Nanobody substitutions at the surface of G10 protein

The target is the eukaryotic G10 protein, or possibly one domain of it: MPRIRTTQTRPPPEGFEEIEPILEEYETKMRDAENETHEGKRKAESVWPIMRITHMRSRYIYDLFYKREAISRELYEWLLEQKYADAALIAKWKRLDAHLWNAYIALD

The starting nanobody, numbered sequentially like the target, is: QVQLVESGGGLVQAGGSLRLSCAASGSISGIFLYGWYRQAPGKQRELVAVIFYGGETEYADSVEGRSTISSDNAKNTVYLQLSSLKPEDTAVYYCNAVKMSSLLSPEEEEYWGQGTQVTVSS

Predicted structure:
């Protein structure tokens, strides 16, 4: 099956080209895990590899935007819209990490 | 490098309970999940439970309802509480940690402990 951007309706914002190869690698890992998961494994063994890769990809995007400030808000929001990251995971991480962000405010 | 040290295994009667511990040390920043696996003699290693950063968990069908994975981030320790133990739960239990090797790379680093024996007698 096509892996990325076959469901996209608009061009990606500036900066996508820089991270696209890494996102392609995550997509390949996801596809490979799905293929292995269908080979007679039990329910938990089928689900947890997908969960693992989804968490990694989502964490990559979250860290790029919030910790490293390496991508624009426009690109970040577009990535969420295109489902490259799990917005519910990121919302949880924002709450868990909030005290760390507030600590950095004092350094301004 | 991450070091994982399991403890809490032993001999227990069927119906009993154990709490396994896994202490993590070394360069533990970047670990995004911990897991417990087990391997009985002559069988393949199988997943028991996992816990992600943020607290999301998943359990193998064989232990769901009888096990709880949890973490204490202050102690860098992950726990597996096993209850209503059955002879079928007899195995070496291994702690696993998965770390992102770089924020700019999808590569993973997996770390394993040496294991702790759980033996359930009737």
């Amino acid at each position: 099956m096509p892996r990325i951007r076959t469901t996209q309706t608009r061009p990606p914002p500036e900066g996508f080209e820089e991270i696209e190869p890494i996102l392609e690698e995550y997509e390949t890992k996801m596809r490979d895990a799905e293929n292995e998961t269908h080979e007679g494994k039990r329910k938990a063994e089928s689900v947890w590899p997908i969960m693992r890769i989804t968490h990694m990809r989502s964490r990559y995007i979250y860290d790029l935007f919030y910790k490293r400030e390496a991508i624009s808000r426009e690109l970040y929001e577009w990535l969420l819209e295109q489902k490259y990251a799990d917005a519910a995971l990121i919302a949880k991480w924002k709450r868990l990490d909030a005290h760390l962000w507030n600590a950095y405010i004092a350094l301004d | 490098q991450v070091q994982l040290v399991e403890s809490g295994g032993g001999l227990v009667q069927a119906g009993g309970s154990l709490r396994l511990s896994c202490a993590a040390s070394g360069s533990i920043s970047g670990i995004f999940l911990y897991g417990w696996y087990r391997q009985a003699p002559g069988k393949q290693r199988e997943l028991v439970a996992v816990i992600f950063y943020g607290g999301e968990t998943e359990y193998a069908d064989s232990v769901e309802g009888r096990s709880t994975i949890s973490s204490d981030n202050a102690k860098n320790t992950v726990y597996l509480q096993l209850s209503s133990l059955k002879p079928e739960d007899t195995a070496v239990y291994y702690c696993n940690a998965v770390k992102m090797s770089s924020l700019l790379s999808p590569e993973e680093e997996e770390y394993w402990g040496q294991g702790t024996q759980v033996t359930v007698s009737s």

All structures, and all verdicts on whether a change strengthens, weakens or preserves binding, are computed rather than measured.

The first candidate, Phe32→Leu + Gly54→Leu + Glu107→Asp, is likely a setback. In CDR1, Leu32 keeps the phenylalanine's contact with target Met56 but trades Arg52 and His55 for Arg59. In CDR2, Leu54 reaches target Leu89, Lys92 and Trp93, while position 107 stays peripheral. Neighbouring Tyr53 loses its backbone hydrogen bond to target Trp93, so the added bulk may disturb the loop, though no substitution is isolated.

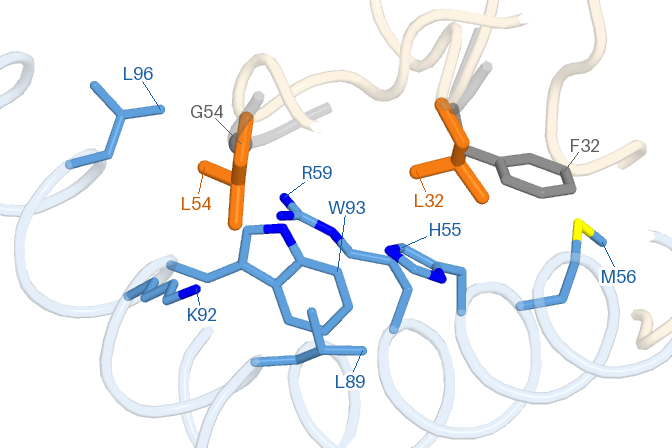
Phe32→Leu and Gly54→Leu near target Met56, Arg59 and Trp93, with old side chains gray, new ones orange and target residues blue. These views use one predicted model apiece and draw its polar contacts as dashes; a bond that most other predictions lack is treated as absent in the text.

If Tyr53→Ile + Val98→Ser + Leu103→Met were introduced, binding would probably be compromised. Tyr53 lies against target Arg59 and Trp93 and hydrogen-bonds to Asp97 and, through backbone, to Trp93. Isoleucine, lacking both ring and hydroxyl, retains only the Trp93 packing. In CDR3, the small Ser98 withdraws from target Arg52, and Met103 meets Arg68 as leucine does. Position 53 gives up the most and is the likeliest cause.

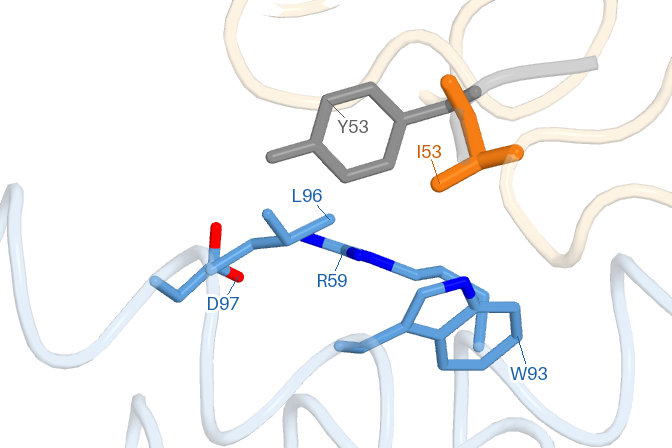
Tyr53→Ile beside target Arg59, Trp93 and Asp97.

The predicted effect of Phe32→Trp + Leu104→Ile, relative to the running best, is to reduce binding. Trp32 exchanges target Arg52 for Arg59, and Ile104 settles against Ile22. The nanobody shifts, gaining backbone hydrogen bonds between CDR3 and target Tyr26 and Lys29, but Tyr53 loses its hold on target Trp93 and Asp97. The larger indole may be prying CDR2 away.

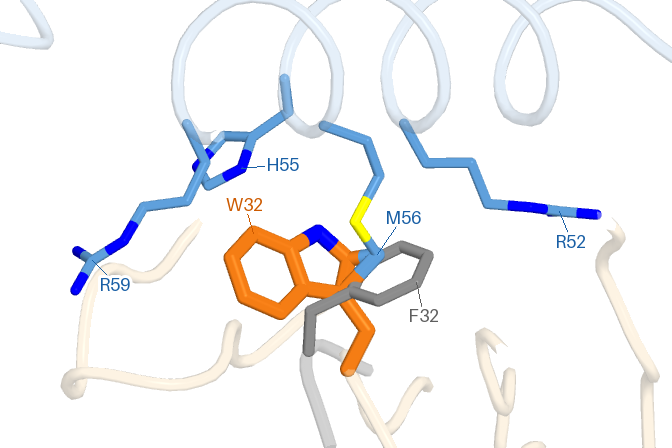
Phe32→Trp among target Arg52, His55, Met56 and Arg59.

With Glu58→Phe + Pro106→Ala, predicted binding improves on the running best. Glu58 in CDR2 rests only on target Met51, whereas phenylalanine covers Ala44, Val47, Trp48 and Met51, a nonpolar helical face that should suit a ring better than a carboxylate. In CDR3, Ala106 gives up packing on target Lys29 but makes a backbone hydrogen bond to Glu25, perhaps using the amide hydrogen that proline lacks. Either could contribute, and both are carried forward.

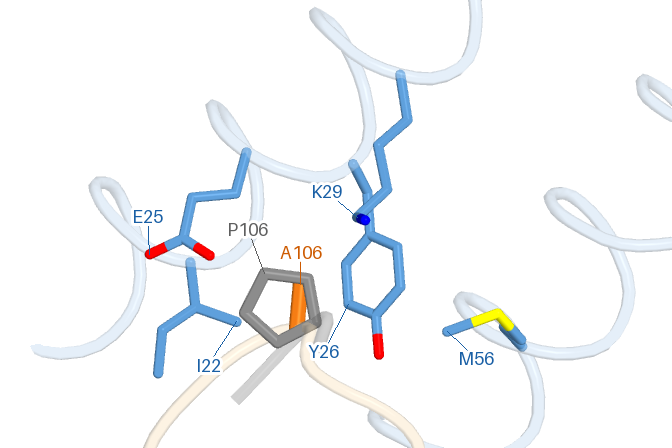
Pro106→Ala beside target Glu25, Tyr26 and Lys29.

Phe58→Asp + Ser105→Thr is a large predicted loss for binding. Asp58 touches and hydrogen-bonds to target Trp48 but abandons Ala44, Val47 and Met51, and Ala106 loses its bond to target Glu25. Position 105 only grazes the target with either residue. A short, charged group thus appears a poor replacement for the ring on this hydrophobic patch.

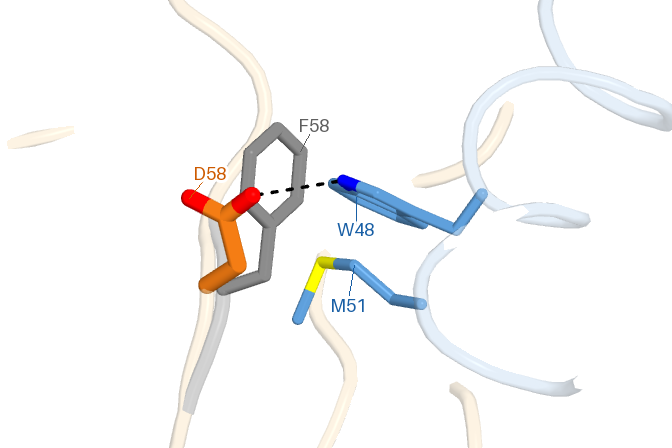
Phe58→Asp near target Trp48 and Met51, with the old binder laid onto the new pose.

What Phe32→Leu + Ser105→Ile is expected to do is boost binding. In the running best, Phe32 contacts only target Met56, while the branched leucine also reaches Arg59 and Trp93. Ile105 merely brushes target Ile22, and Val98 gains contact with target Met56. Leu32 also appears in the first candidate, so its value may depend on the accompanying residues. The backbone bond from Tyr53 to target Trp93 is again lost, evidently a tolerable cost. Both substitutions are kept.

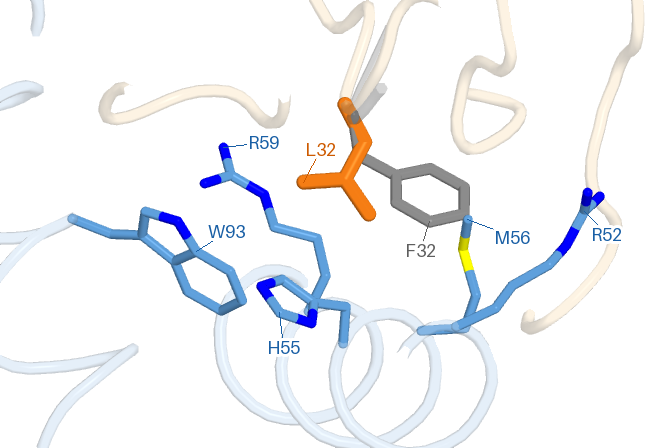
Phe32→Leu near target Met56, Arg59 and Trp93.

Tyr53→Phe + Ser101→Tyr is likely a step backward. Phe53 still lies on target Trp93 and Leu96 and recovers the backbone bond to Trp93, but without a hydroxyl it cannot bond to Asp97. In CDR3, Tyr101 forfeits the serine's backbone hydrogen bond to target Arg68. Either loss could matter, although the result agrees with Ile53 in suggesting that the hydroxyl is useful.

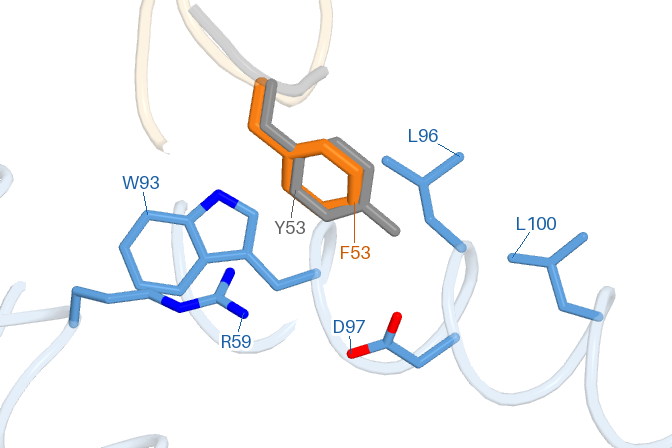
Tyr53→Phe beside target Trp93, Leu96 and Asp97.

If Gly54→Val + Met100→Arg + Leu104→Asn were made, binding would probably be improved. Val54 packs against target Leu89, Lys92, Trp93 and Leu96, where glycine makes little contact. In CDR3, the long Arg100 preserves methionine's packing on target Met56, Arg59 and Tyr60 while adding a hydrogen bond to Tyr26. Asn104 bonds to target Tyr60, replacing a leucine with no steady partner, and Glu108 also bonds to target Tyr26. Polar groups seem well matched to these tyrosines, though the credit cannot be divided. All three substitutions enter the running best.

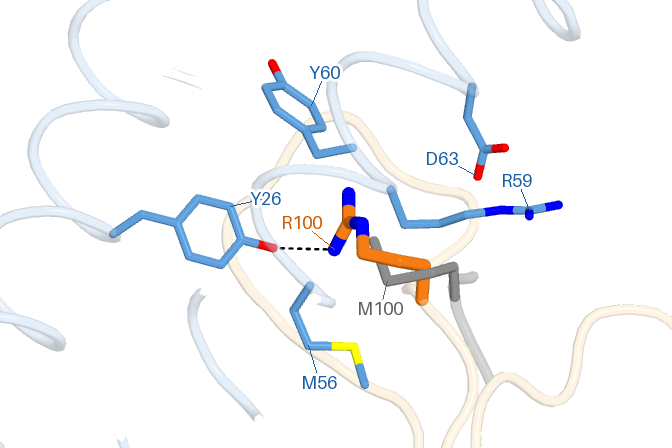
Met100→Arg among target Tyr26, Met56, Arg59 and Tyr60.

In the model, Val50→Trp + Tyr59→Gln reduces binding sharply. Trp50 in CDR2 keeps valine's contact with target Trp48 and extends to Arg52, while position 59 has no steady contact either way. Leu33 leaves target Trp48, however, and Arg100 swaps its bond to target Tyr26 for a salt bridge with Asp63. The indole may crowd a well-filled site, or losing Tyr59 may unsettle the nanobody itself.

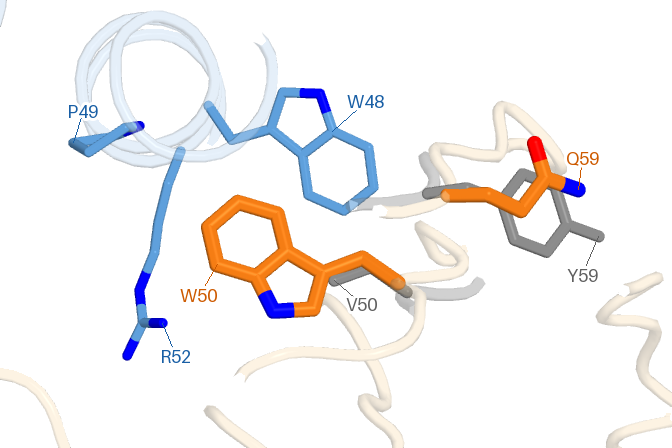
Val50→Trp and Tyr59→Gln, with target Trp48, Pro49 and Arg52.

For Phe52→Ser + Leu103→Ile + Asn104→Lys, computed binding deteriorates. Phe52 in CDR2 spans target Trp48, Met51 and His55, a surface that serine is too small to cover. Lys104 loses the asparagine's bond to target Tyr60, and Arg100 and Glu108 both release target Tyr26. Position 103 has little contact to lose, so the cost plausibly comes from the missing ring, the dismantled polar network or both.

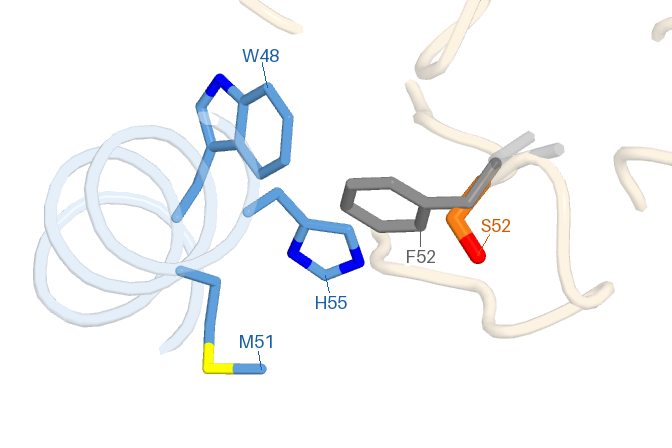
Phe52→Ser facing target Trp48, Met51 and His55.

Glu108→Tyr + Glu110→Trp is predicted to be a severe loss for binding. Both CDR3 glutamates form salt bridges with target Arg52, and Glu108 also engages target Tyr26 and Met56. The variant cannot be placed reliably, so its contacts are unknown. Neutral, bulky rings cannot supply the same charge pairing, which suggests that at least one of these acids is important.

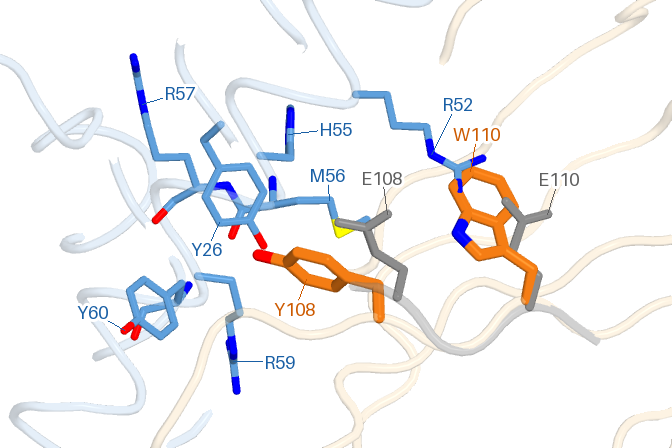
Glu108→Tyr and Glu110→Trp near target Tyr26, Arg52 and Met56, with the variant laid onto the earlier design's pose.

What Phe52→His + Phe58→Tyr + Ala106→Phe does, by prediction, is greatly reduce binding. No dependable arrangement of the complex emerges. Both CDR2 substitutions add polarity where the phenylalanines cover target Trp48 and Met51, and Phe106 puts a rigid ring where alanine sits against target Glu25 and Tyr26. Any of these could be responsible.

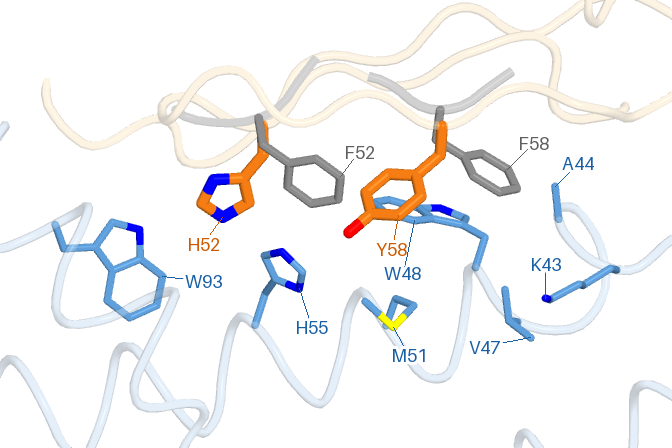
Phe58→Tyr and Phe52→His near target Val47, Trp48, Met51 and His55.

Phe52→Ile + Tyr53→Phe + Glu108→Leu is likely a major setback. It removes the ring over target Met51 and His55, the hydroxyl that bonds to target Asp97 and a carboxylate paired with target Arg52. The binding geometry is too uncertain to interpret, but hydrophobicity alone appears insufficient to replace these specific interactions.

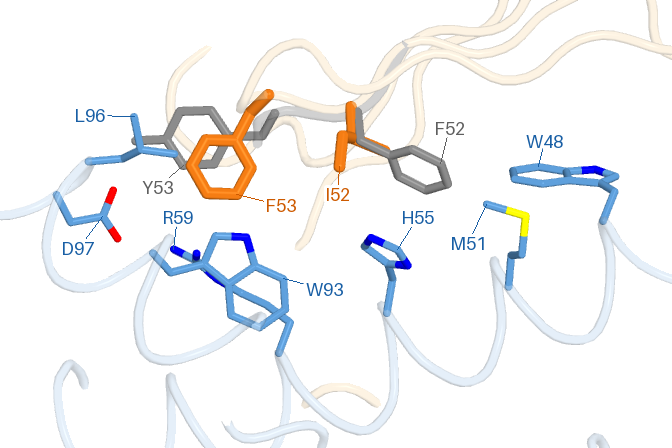
Tyr53→Phe and Phe52→Ile near target Met51, His55, Trp93 and Asp97, with the variant laid onto the earlier design's pose.

If Val50→Thr + Ala106→Arg were made, binding would probably be almost untouched. Threonine, similar in shape to valine, stays on target Trp48. Arg106 leaves the alanine's contacts with target Glu25, Tyr26 and Lys29 and lies along Ile22 and Tyr60 instead. A flexible side chain can apparently find compensating contacts here. The running best is retained.

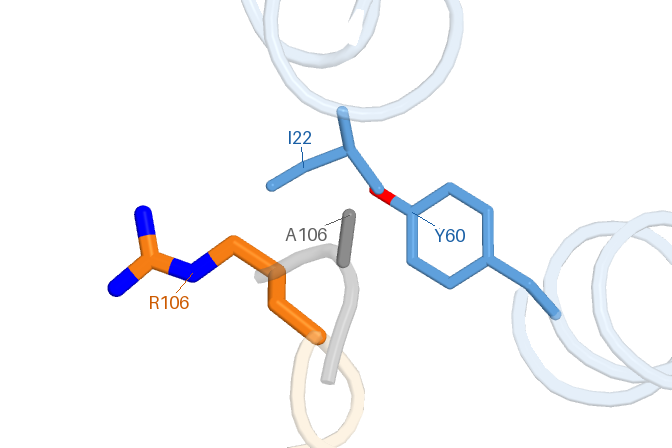
Ala106→Arg beside target Ile22 and Tyr60, with the old binder laid onto the new pose.

What Val54→Gly + Leu103→Gly + Ile105→Thr does to predicted binding is essentially nothing. Gly54 surrenders the packing around target Leu89 and Trp93, Gly103 gains a backbone hydrogen bond to target Arg68, and Thr105 remains peripheral. Arg100 pairs with target Asp63 and Asn104 bonds to the backbone of target Glu18, while Glu108 releases target Tyr26. Either these changes offset one another or Val54 contributes less than its contacts imply. The substitutions are not adopted.

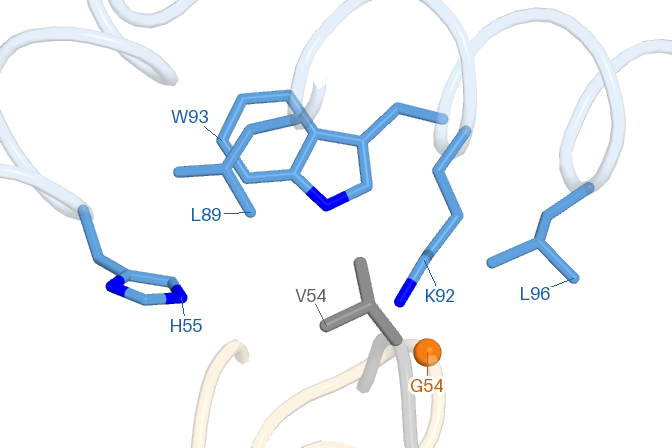
Val54→Gly near target Leu89, Lys92, Trp93 and Leu96.

With Ser29→Thr + Leu32→Ala + Ser102→Gly, predicted binding deteriorates greatly. The nanobody adopts a different orientation, in which position 29 of CDR1, previously without a steady partner, meets target Ala44, Val47 and Trp48. Ala32 loses the leucine's packing on target Met56 and Arg59, and position 102 remains marginal. Shortening residue 32 may remove a support for the original orientation, though the contacts do not establish why it changes.

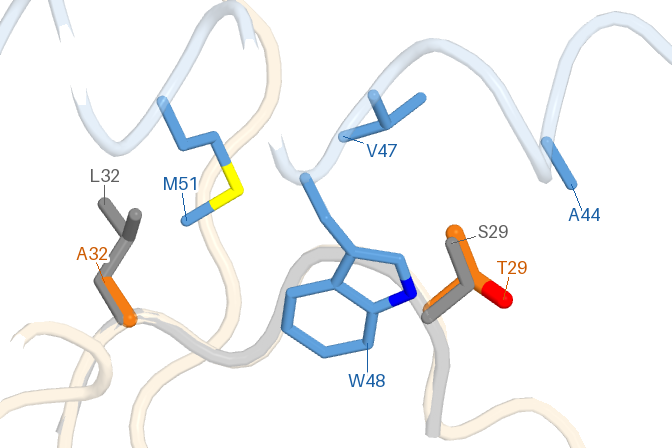
Ser29→Thr and Leu32→Ala near target Ala44, Val47, Trp48 and Met51, with the old binder laid onto the new pose.

The best design overall carries Phe32→Leu + Gly54→Val + Glu58→Phe + Met100→Arg + Leu104→Asn + Ser105→Ile + Pro106→Ala. It has a confidently modelled interface and is predicted to bind far better than the starting nanobody.

Its sequence is: QVQLVESGGGLVQAGGSLRLSCAASGSISGILLYGWYRQAPGKQRELVAVIFYVGETFYADSVEGRSTISSDNAKNTVYLQLSSLKPEDTAVYYCNAVKRSSLNIAEEEEYWGQGTQVTVSS

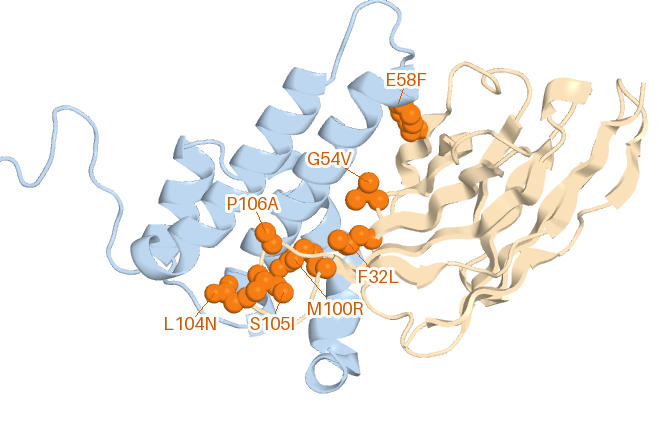
The final complex, with the target pale blue, the binder pale orange and side chains that differ from the start shown as orange spheres.

The predictions favor a binder that covers the target's helical face from Ala44 to Met56 with well-fitted nonpolar groups. Phenylalanines at binder positions 52 and 58 flank target Trp48 and Met51, a compact valine or threonine suits position 50, and leucine at 32 rests on target Met56 and Arg59. Around this core they favor specific polar partners: Tyr53 for target Asp97, Glu108 and Glu110 for target Arg52, and Arg100 and Asn104 for target Tyr26 and Tyr60. Binder positions 54, 103, 105 and 106 appear more tolerant.

They disfavor acids at binder position 58, loss of the phenylalanine at 52 or the hydroxyl at 53, tryptophan at 32 or 50, alanine at 32, and hydrophobic replacements for the CDR3 glutamates facing target Arg52. Because every candidate combines substitutions, these preferences remain inferences about individual positions.